# Tuning a minibinder against a polymerase beta nucleotidyltransferase domain

The target is a polymerase beta nucleotidyltransferase domain-containing protein from the Parcubacteria group: MIHMTSSEKRIKQQIKAISDMIATRFNPQRIILFGSHAWGSPTSNSDVDLFIIQQSRKTRLERQREIRSSLFPPELAIDLFVYTPKEVERRLAMGDFFVKDIMTKGKVLYARE

The starting design is a 93-residue helical minibinder: MTLEEYIEEVRDILENSSGEEALEELEKVLSEAAELVKKDRPSVAEVEEFVDEFDDLLEELEEEGGYDNELLEEIADVYFPYKYRLKRIARAN

A model of the two together, with the target as the first chain:
Amino acid sequence: MIHMTSSEKRIKQQIKAISDMIATRFNPQRIILFGSHAWGSPTSNSDVDLFIIQQSRKTRLERQREIRSSLFPPELAIDLFVYTPKEVERRLAMGDFFVKDIMTKGKVLYARE
Amino acid sequence: MTLEEYIEEVRDILENSSGEEALEELEKVLSEAAELVKKDRPSVAEVEEFVDEFDDLLEELEEEGGYDNELLEEIADVYFPYKYRLKRIARAN
Repeated sequence: MIHMTSSEKRIKQQIKAISDMIATRFNPQRIILFGSHAWGSPTSNSDVDLFIIQQSRKTRLERQREIRSSLFPPELAIDLFVYTPKEVERRLAMGDFFVKDIMTKGKVLYARE
Repeated sequence: MTLEEYIEEVRDILENSSGEEALEELEKVLSEAAELVKKDRPSVAEVEEFVDEFDDLLEELEEEGGYDNELLEEIADVYFPYKYRLKRIARAN
């Protein structure tokens, strides 16, 4: 794919760097890119949407806050959703379209062995 | 109604309703907001402001410590799909 602009290459590299940092610091089960940067037509102002699967006893809001504050201050607008494996399983069983789309159409950036 | 008026309705729900009633009312408001975004085609920035205000309300509820963590998780379960959906609709406009 040779038609990627230098701006698109920079954004892709930044997304990878963010994913690697989250994986190193939090050791999640999976990091999934979704939304316009995964399956859409992103603009320079488009959020980078990350769905992170992390086993934890903390609340979802606490998990999201901890990871978000570790990214301070990113040059990219990042939208984080941090679910446990059990929460993902429960939401899929309930027919949650949001989680279903991410799990079926998202781009896996990181997966623990 | 405007997105600003919807966010005030969200605030009223979160302050004055409890349990399953709050979740039902919240989903109704979020569904109506999604329809408004489709029809009125506000800017991405206006939709992001709505989402930011909602996020702030959730943070306020968590910090006040008077709300059950289980209820906050259920609110997030209702809200997060709409957070993403609203932004997607706005970008398509």

The site on the target has an aromatic patch (F34, F81, Y83, F98), bordered by arginines (R60, R65, R68, R90, R91) and acidic residues (D47, D79). The binder meets it mainly with helix 4, with some help from helix 3. Every structure and effect described here comes from computational prediction, and none has been measured. Each variant is built on, and compared with, the best design up to that point, which I call the working design.

## Helix 4 and the aromatic patch

Start with F80W. The binder's F80 sits mid-interface, against target R60, Q64, F81 and Y83. Swapping in tryptophan is predicted to leave a much weaker binder, so F80 stays. The variant has no reliable docked structure to inspect, but the larger double ring may not fit this space.

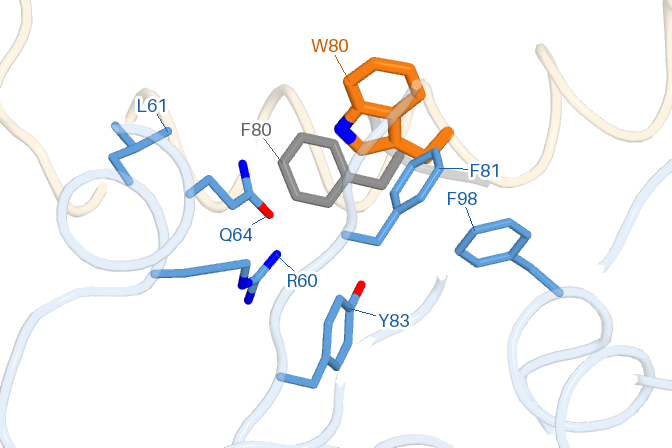
Binder substitution F80W near target R60, Q64, F81, Y83 and F98, with the old side chain gray, the new one orange and target residues blue. Only one of the repeated predictions is pictured each time, with dashes for its possible hydrogen bonds; the discussion ignores those that don't recur across predictions.

The next variant pairs V44M with K83R. Binder V44, in helix 3, makes no consistent target contact, while K83 forms a salt bridge with target D79, rests on F81 and lies near the like-charged R68. Predicted binding goes up, and both substitutions join the working design. M44 stays off the interface. R83 retains the D79 and F81 contacts without the close approach to R68. Its flat guanidinium group may suit a spot between a carboxylate and a ring, though this variant cannot separate the two substitutions.

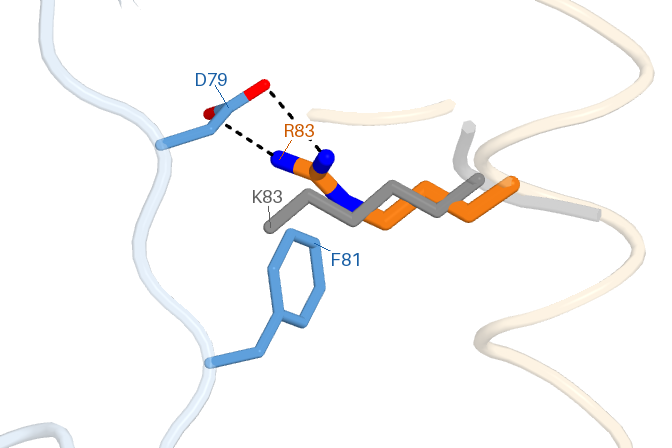
Binder substitution K83R beside target D79 and F81.

Now take N69K with F80L. Binder N69 touches target T59, and F80 by now also reaches target F98. Think of this pair as a large downgrade to predicted binding; neither is kept. No dependable pose emerges. Leucine may be a poor stand-in for a flat ring, or the new lysine may be repelled near target R60.

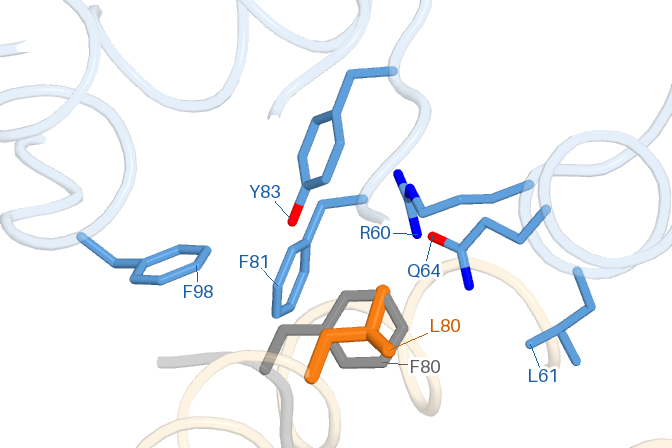
Binder substitution F80L among target R60, Q64, F81, Y83 and F98.

R91Q changes the binder's own R91, near the end of helix 4, which has no lasting contact with the target. Following this substitution, the binder is expected to bind more tightly, so Q91 is carried forward. The glutamine makes no steady contact either, although binder D77 gains a backbone hydrogen bond with the target's R91. The contacts offer no direct explanation.

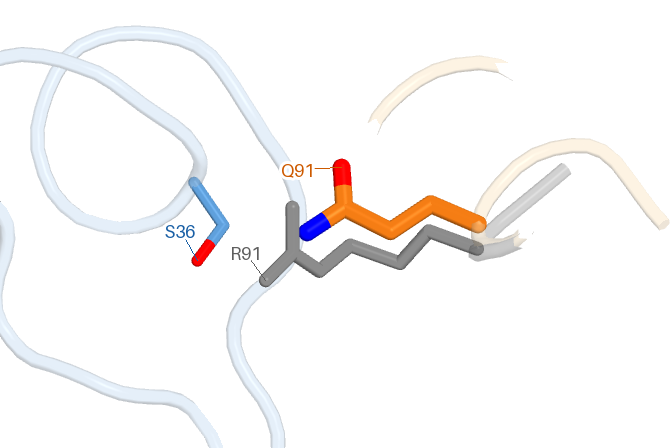
Binder substitution R91Q near target S36.

## Around target R60 and F98

A76L enlarges a helix 4 alanine that only grazes target R60. Swapping in leucine gives a stronger binder in the prediction, and it enters the working design. L76 lies against target R60 and L61, while binder E73 loses its contact with target T59. The likely gain is buried nonpolar surface, since an arginine's hydrocarbon stem can be a packing partner just as a leucine can.

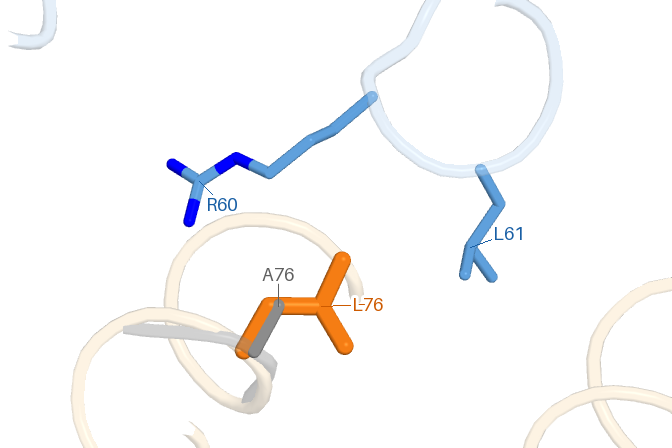
Binder substitution A76L beside target R60 and L61.

N69Y and P81H come together. Binder N69 rests on target T59, and P81 on target F97 and F98. Computed binding drops sharply, and the pair is discarded. The complex cannot be placed with confidence. Histidine may be too big and polar for the proline's snug spot, but the bulky tyrosine could also be responsible.

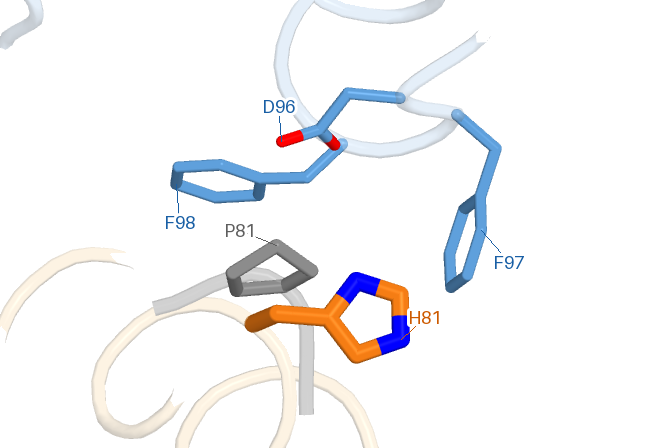
Binder substitution P81H near target D96, F97 and F98.

E73D shortens a binder glutamate that makes a salt bridge with target R60 and hydrogen-bonds to its backbone, close to the like-charged target E87. This counts as a downgrade to predicted binding, so E73 remains. D73 loses its hold on R60 yet stays near E87, and binder F80 and Y84 shed some aromatic packing. Aspartate seems too short to collect the benefit of its charge while still paying the cost.

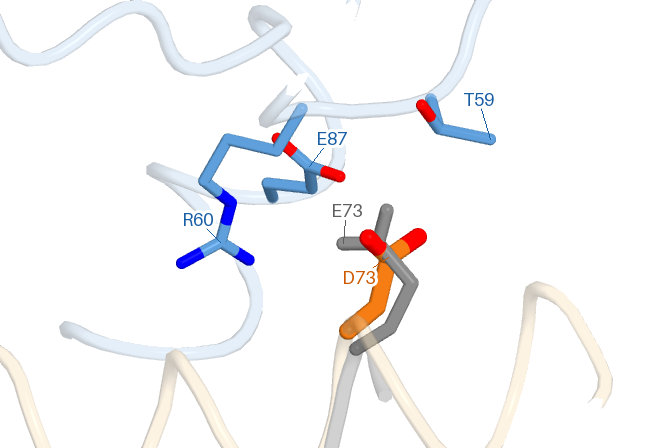
Binder substitution E73D with target T59, R60 and E87.

## The charged borders

K87R alters the binder lysine that pairs with target D47 and D79. Following the substitution, the binder is predicted to bind far less tightly, and the lysine is retained. R87 makes the same salt bridges, so those do not explain the drop. Elsewhere, binder N69, F80 and P81 lose contact with target T59, F98 and F97, respectively. Perhaps the bulkier head group nudges the helix out of its seat.

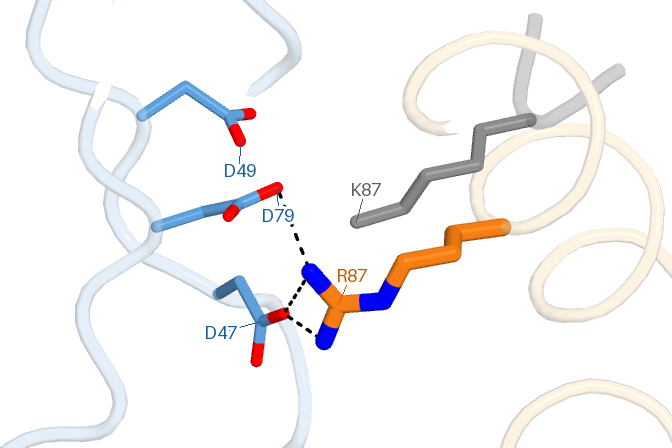
Binder substitution K87R near target D47, D49 and D79.

Another variant combines E62V and R83E. Binder E62, in helix 3, touches target L61 and pairs with R65, although it sits near the target's own E62. Binder R83 engages target D79 and F81. Swapping in both leaves a much weaker binder by prediction, so neither survives. There is no trustworthy pose. Putting a negative charge opposite D79 is an obvious suspect, but valine also gives up the pairing with R65.

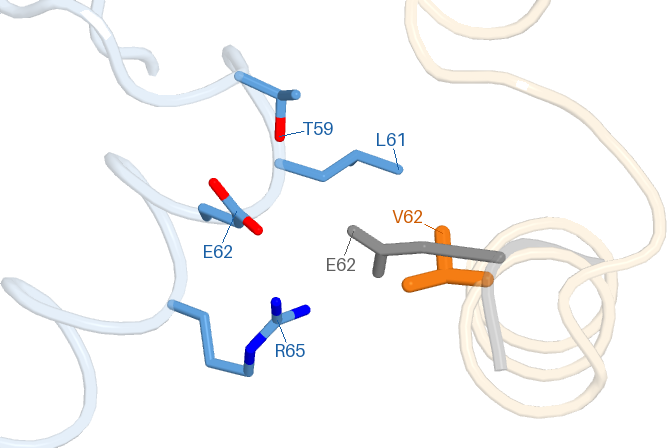
Binder substitution E62V, overlaid on the working design's pose, with target T59, L61, E62 and R65.

D77W replaces a binder aspartate that forms salt bridges with target R60, R90 and R91. Predicted binding goes down steeply, and D77 stays. No convincing complex is modelled. Tryptophan probably leaves the arginine cluster without its counter-charge and crowds it as well.

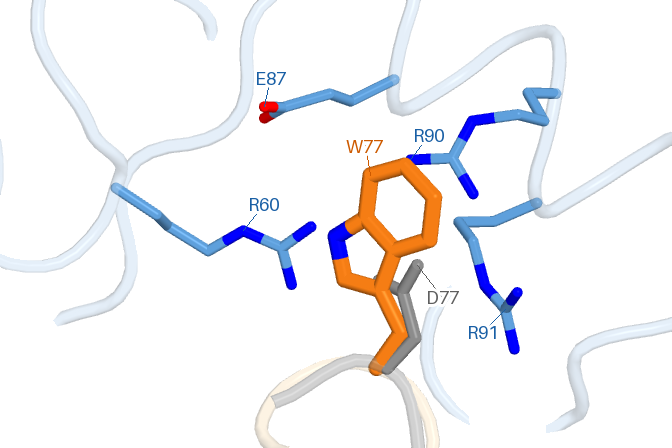
Binder substitution D77W, overlaid on the working design's pose, with target R60, E87, R90 and R91.

## The pocket at target Q64 and Y83

F80N puts a small amide in place of the ring lying against target R60, Q64, F81, Y83 and F98. Think of it as a major downgrade to computed binding, and it is set aside. N80 hydrogen-bonds to target Y83 and still touches F81, but no longer packs against the rest. Binder Y84 picks up target G35 and D49, while binder N69, P81 and R83 lose packing. A hydrogen bond apparently cannot make up for an underfilled pocket.

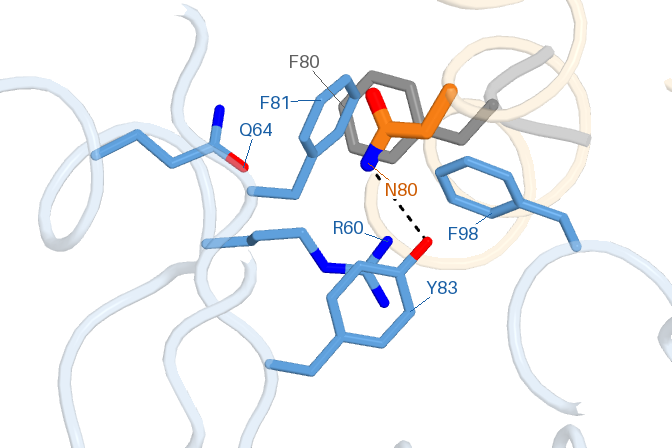
Binder substitution F80N among target R60, Q64, F81, Y83 and F98.

F80Y adds a hydroxyl to that same ring, with the same neighbors. With it, the binder is expected to grip the target more tightly, and Y80 becomes part of the working design. Tyrosine keeps the packing on target F81, Y83 and F98 and hydrogen-bonds to Q64, though the R60 packing and binder N69's contact with T59 lapse. Taken with the tryptophan, leucine and asparagine variants, this suggests the pocket prefers a single six-membered ring and rewards a polar tip on it.

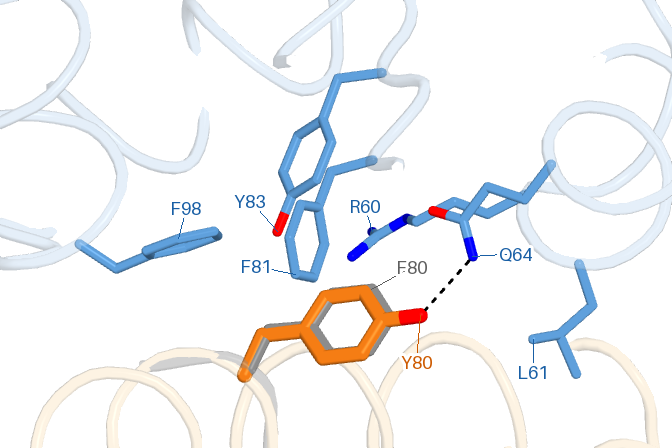
Binder substitution F80Y among target R60, Q64, F81, Y83 and F98.

## The edge at target L61

E62Q neutralizes the binder glutamate, which now hydrogen-bonds to target T59 as well as touching L61, pairing with R65 and lying near target E62. Swapping in glutamine is predicted to leave an about equally good binder, so the working design is unchanged. Q62 keeps T59 and L61 and hydrogen-bonds to R65, and binder N69 regains target T59. Losing a salt bridge and relieving a repulsion may roughly cancel.

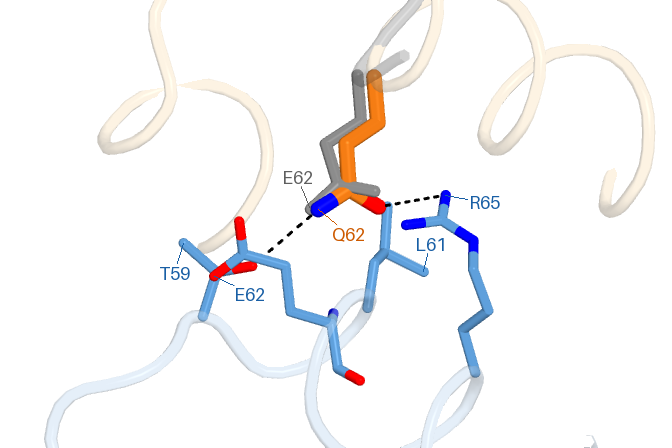
Binder substitution E62Q with target T59, L61, E62 and R65.

L76K puts a charge on the binder position that covers target R60 and L61. Modelled binding falls a long way, and leucine is kept. The binder docks differently, with K76 making no stable target contact. Lysine likely both spoils the nonpolar packing and is repelled by R60.

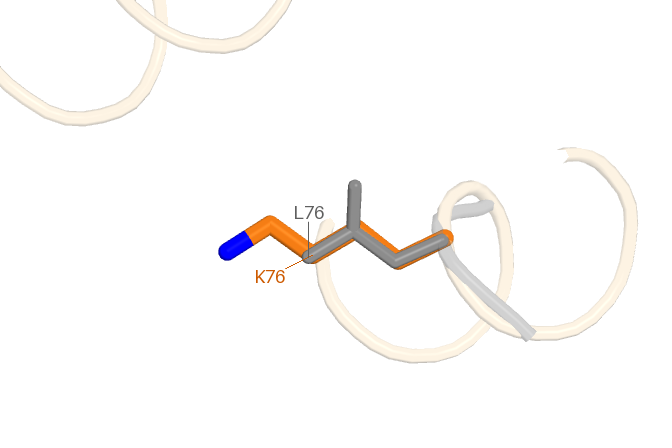
Binder substitution L76K, with the working design overlaid on the variant's pose and no target residue close enough to draw.

## The arginine cluster and target D79

D77H is tried with Q91I. Binder D77 holds target R60, R90 and R91, while binder Q91 just brushes target S36. The pair amounts to a large predicted downgrade and is dropped. The binder adopts another pose, where H77 hydrogen-bonds to target R68 and the L80 backbone and leans on F81, and I91 has no steady partner. Losing the acid is the likelier cause, though isoleucine's share is unknown.

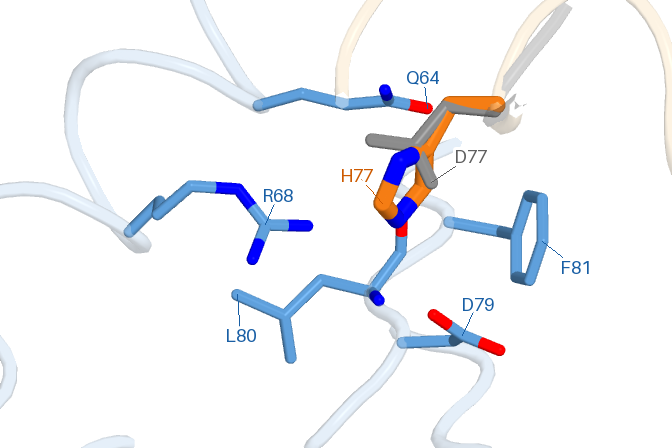
Binder substitution D77H, with the working design overlaid on the variant's pose, near target Q64, R68, D79, L80 and F81.

R83K restores the original lysine where the binder's arginine contacts target D79 and F81. Following this reversal, the binder should bind less tightly according to the prediction, so R83 stays. K83 has the same partners, and a few contacts even appear elsewhere, including a salt bridge from binder K87 to target D49. The contacts do not explain the loss, but M44 is still present, so this variant isolates a preference for arginine.

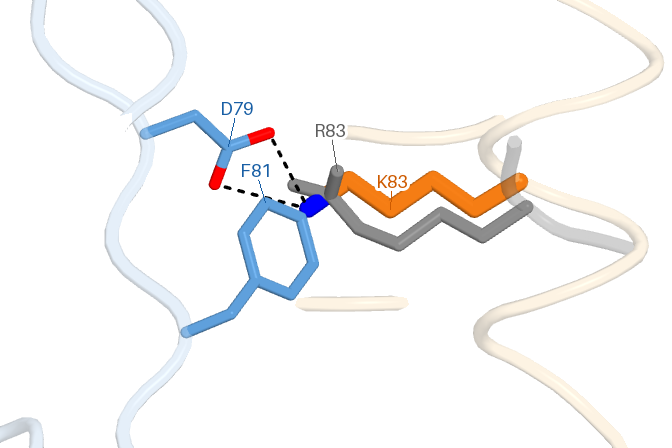
Binder substitution R83K beside target D79 and F81.

D77Q offers target R60, R90 and R91 a neutral amide in place of their aspartate partner. Swapping it in is predicted to leave a far weaker binder, and it is rejected. The pose shifts, and Q77 only skims target Q64, R68, L80 and F81. Binder E73 loses its hydrogen bond to the target's R60 backbone, and binder Y80 and R83 lose packing. Every replacement tried at 77 removes the negative charge, which probably anchors the helix.

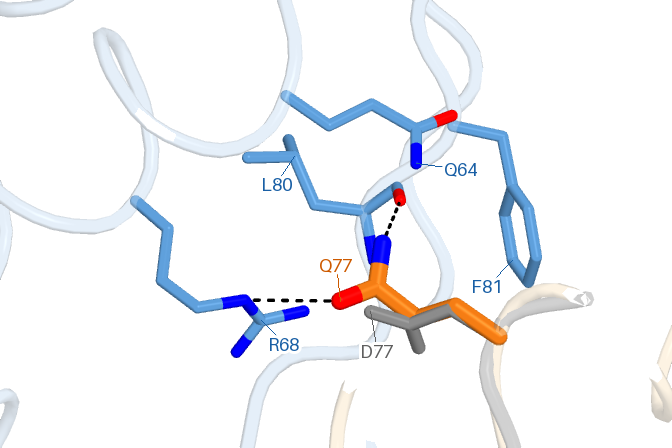
Binder substitution D77Q, with the working design overlaid on the variant's pose, near target Q64, R68, L80 and F81.

## What this target wants

The best design overall carries V44M, A76L, F80Y, K83R and R91Q: MTLEEYIEEVRDILENSSGEEALEELEKVLSEAAELVKKDRPSMAEVEEFVDEFDDLLEELEEEGGYDNELLEEILDVYYPYRYRLKRIAQAN

It is predicted to bind far better than the starting design, with a confidently modelled interface.

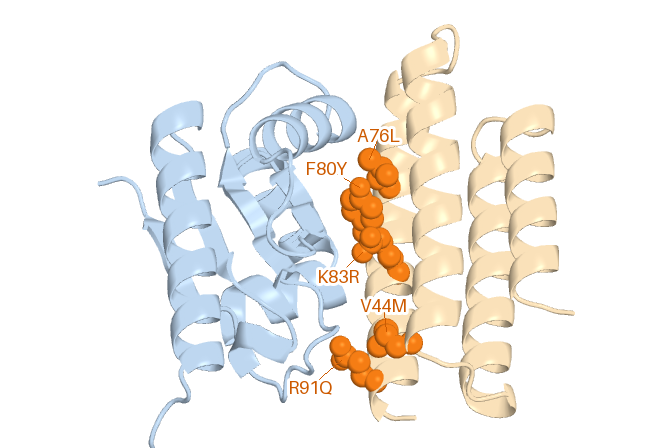
The final complex, with the target pale blue, the binder pale orange and side chains that differ from the start as orange spheres.

The predictions favor a helix with a closely fitted nonpolar center and matched charges on either side. In the center, they favor tyrosine at binder position 80, reaching target Q64 from the aromatic patch, and leucine at 76 against target R60 and L61. Binder P81 and Y84 add packing around target F98, and Y84 and R88 engage target D101, though none of these was tested alone.

Toward the target's arginines, the predictions favor aspartate at binder 77 and the longer reach of glutamate at 73. Toward target D79 and D47, they favor arginine at binder 83 but lysine at 87. Binder 62 tolerates glutamate or glutamine, and glutamine is preferred to arginine at 91 for unclear reasons.

They disfavor removing the charge at binder 77, putting lysine at 76, and replacing the ring at 80 with something much larger or smaller. Even charge-preserving swaps need checking, because side-chain length and shape appear to matter here too.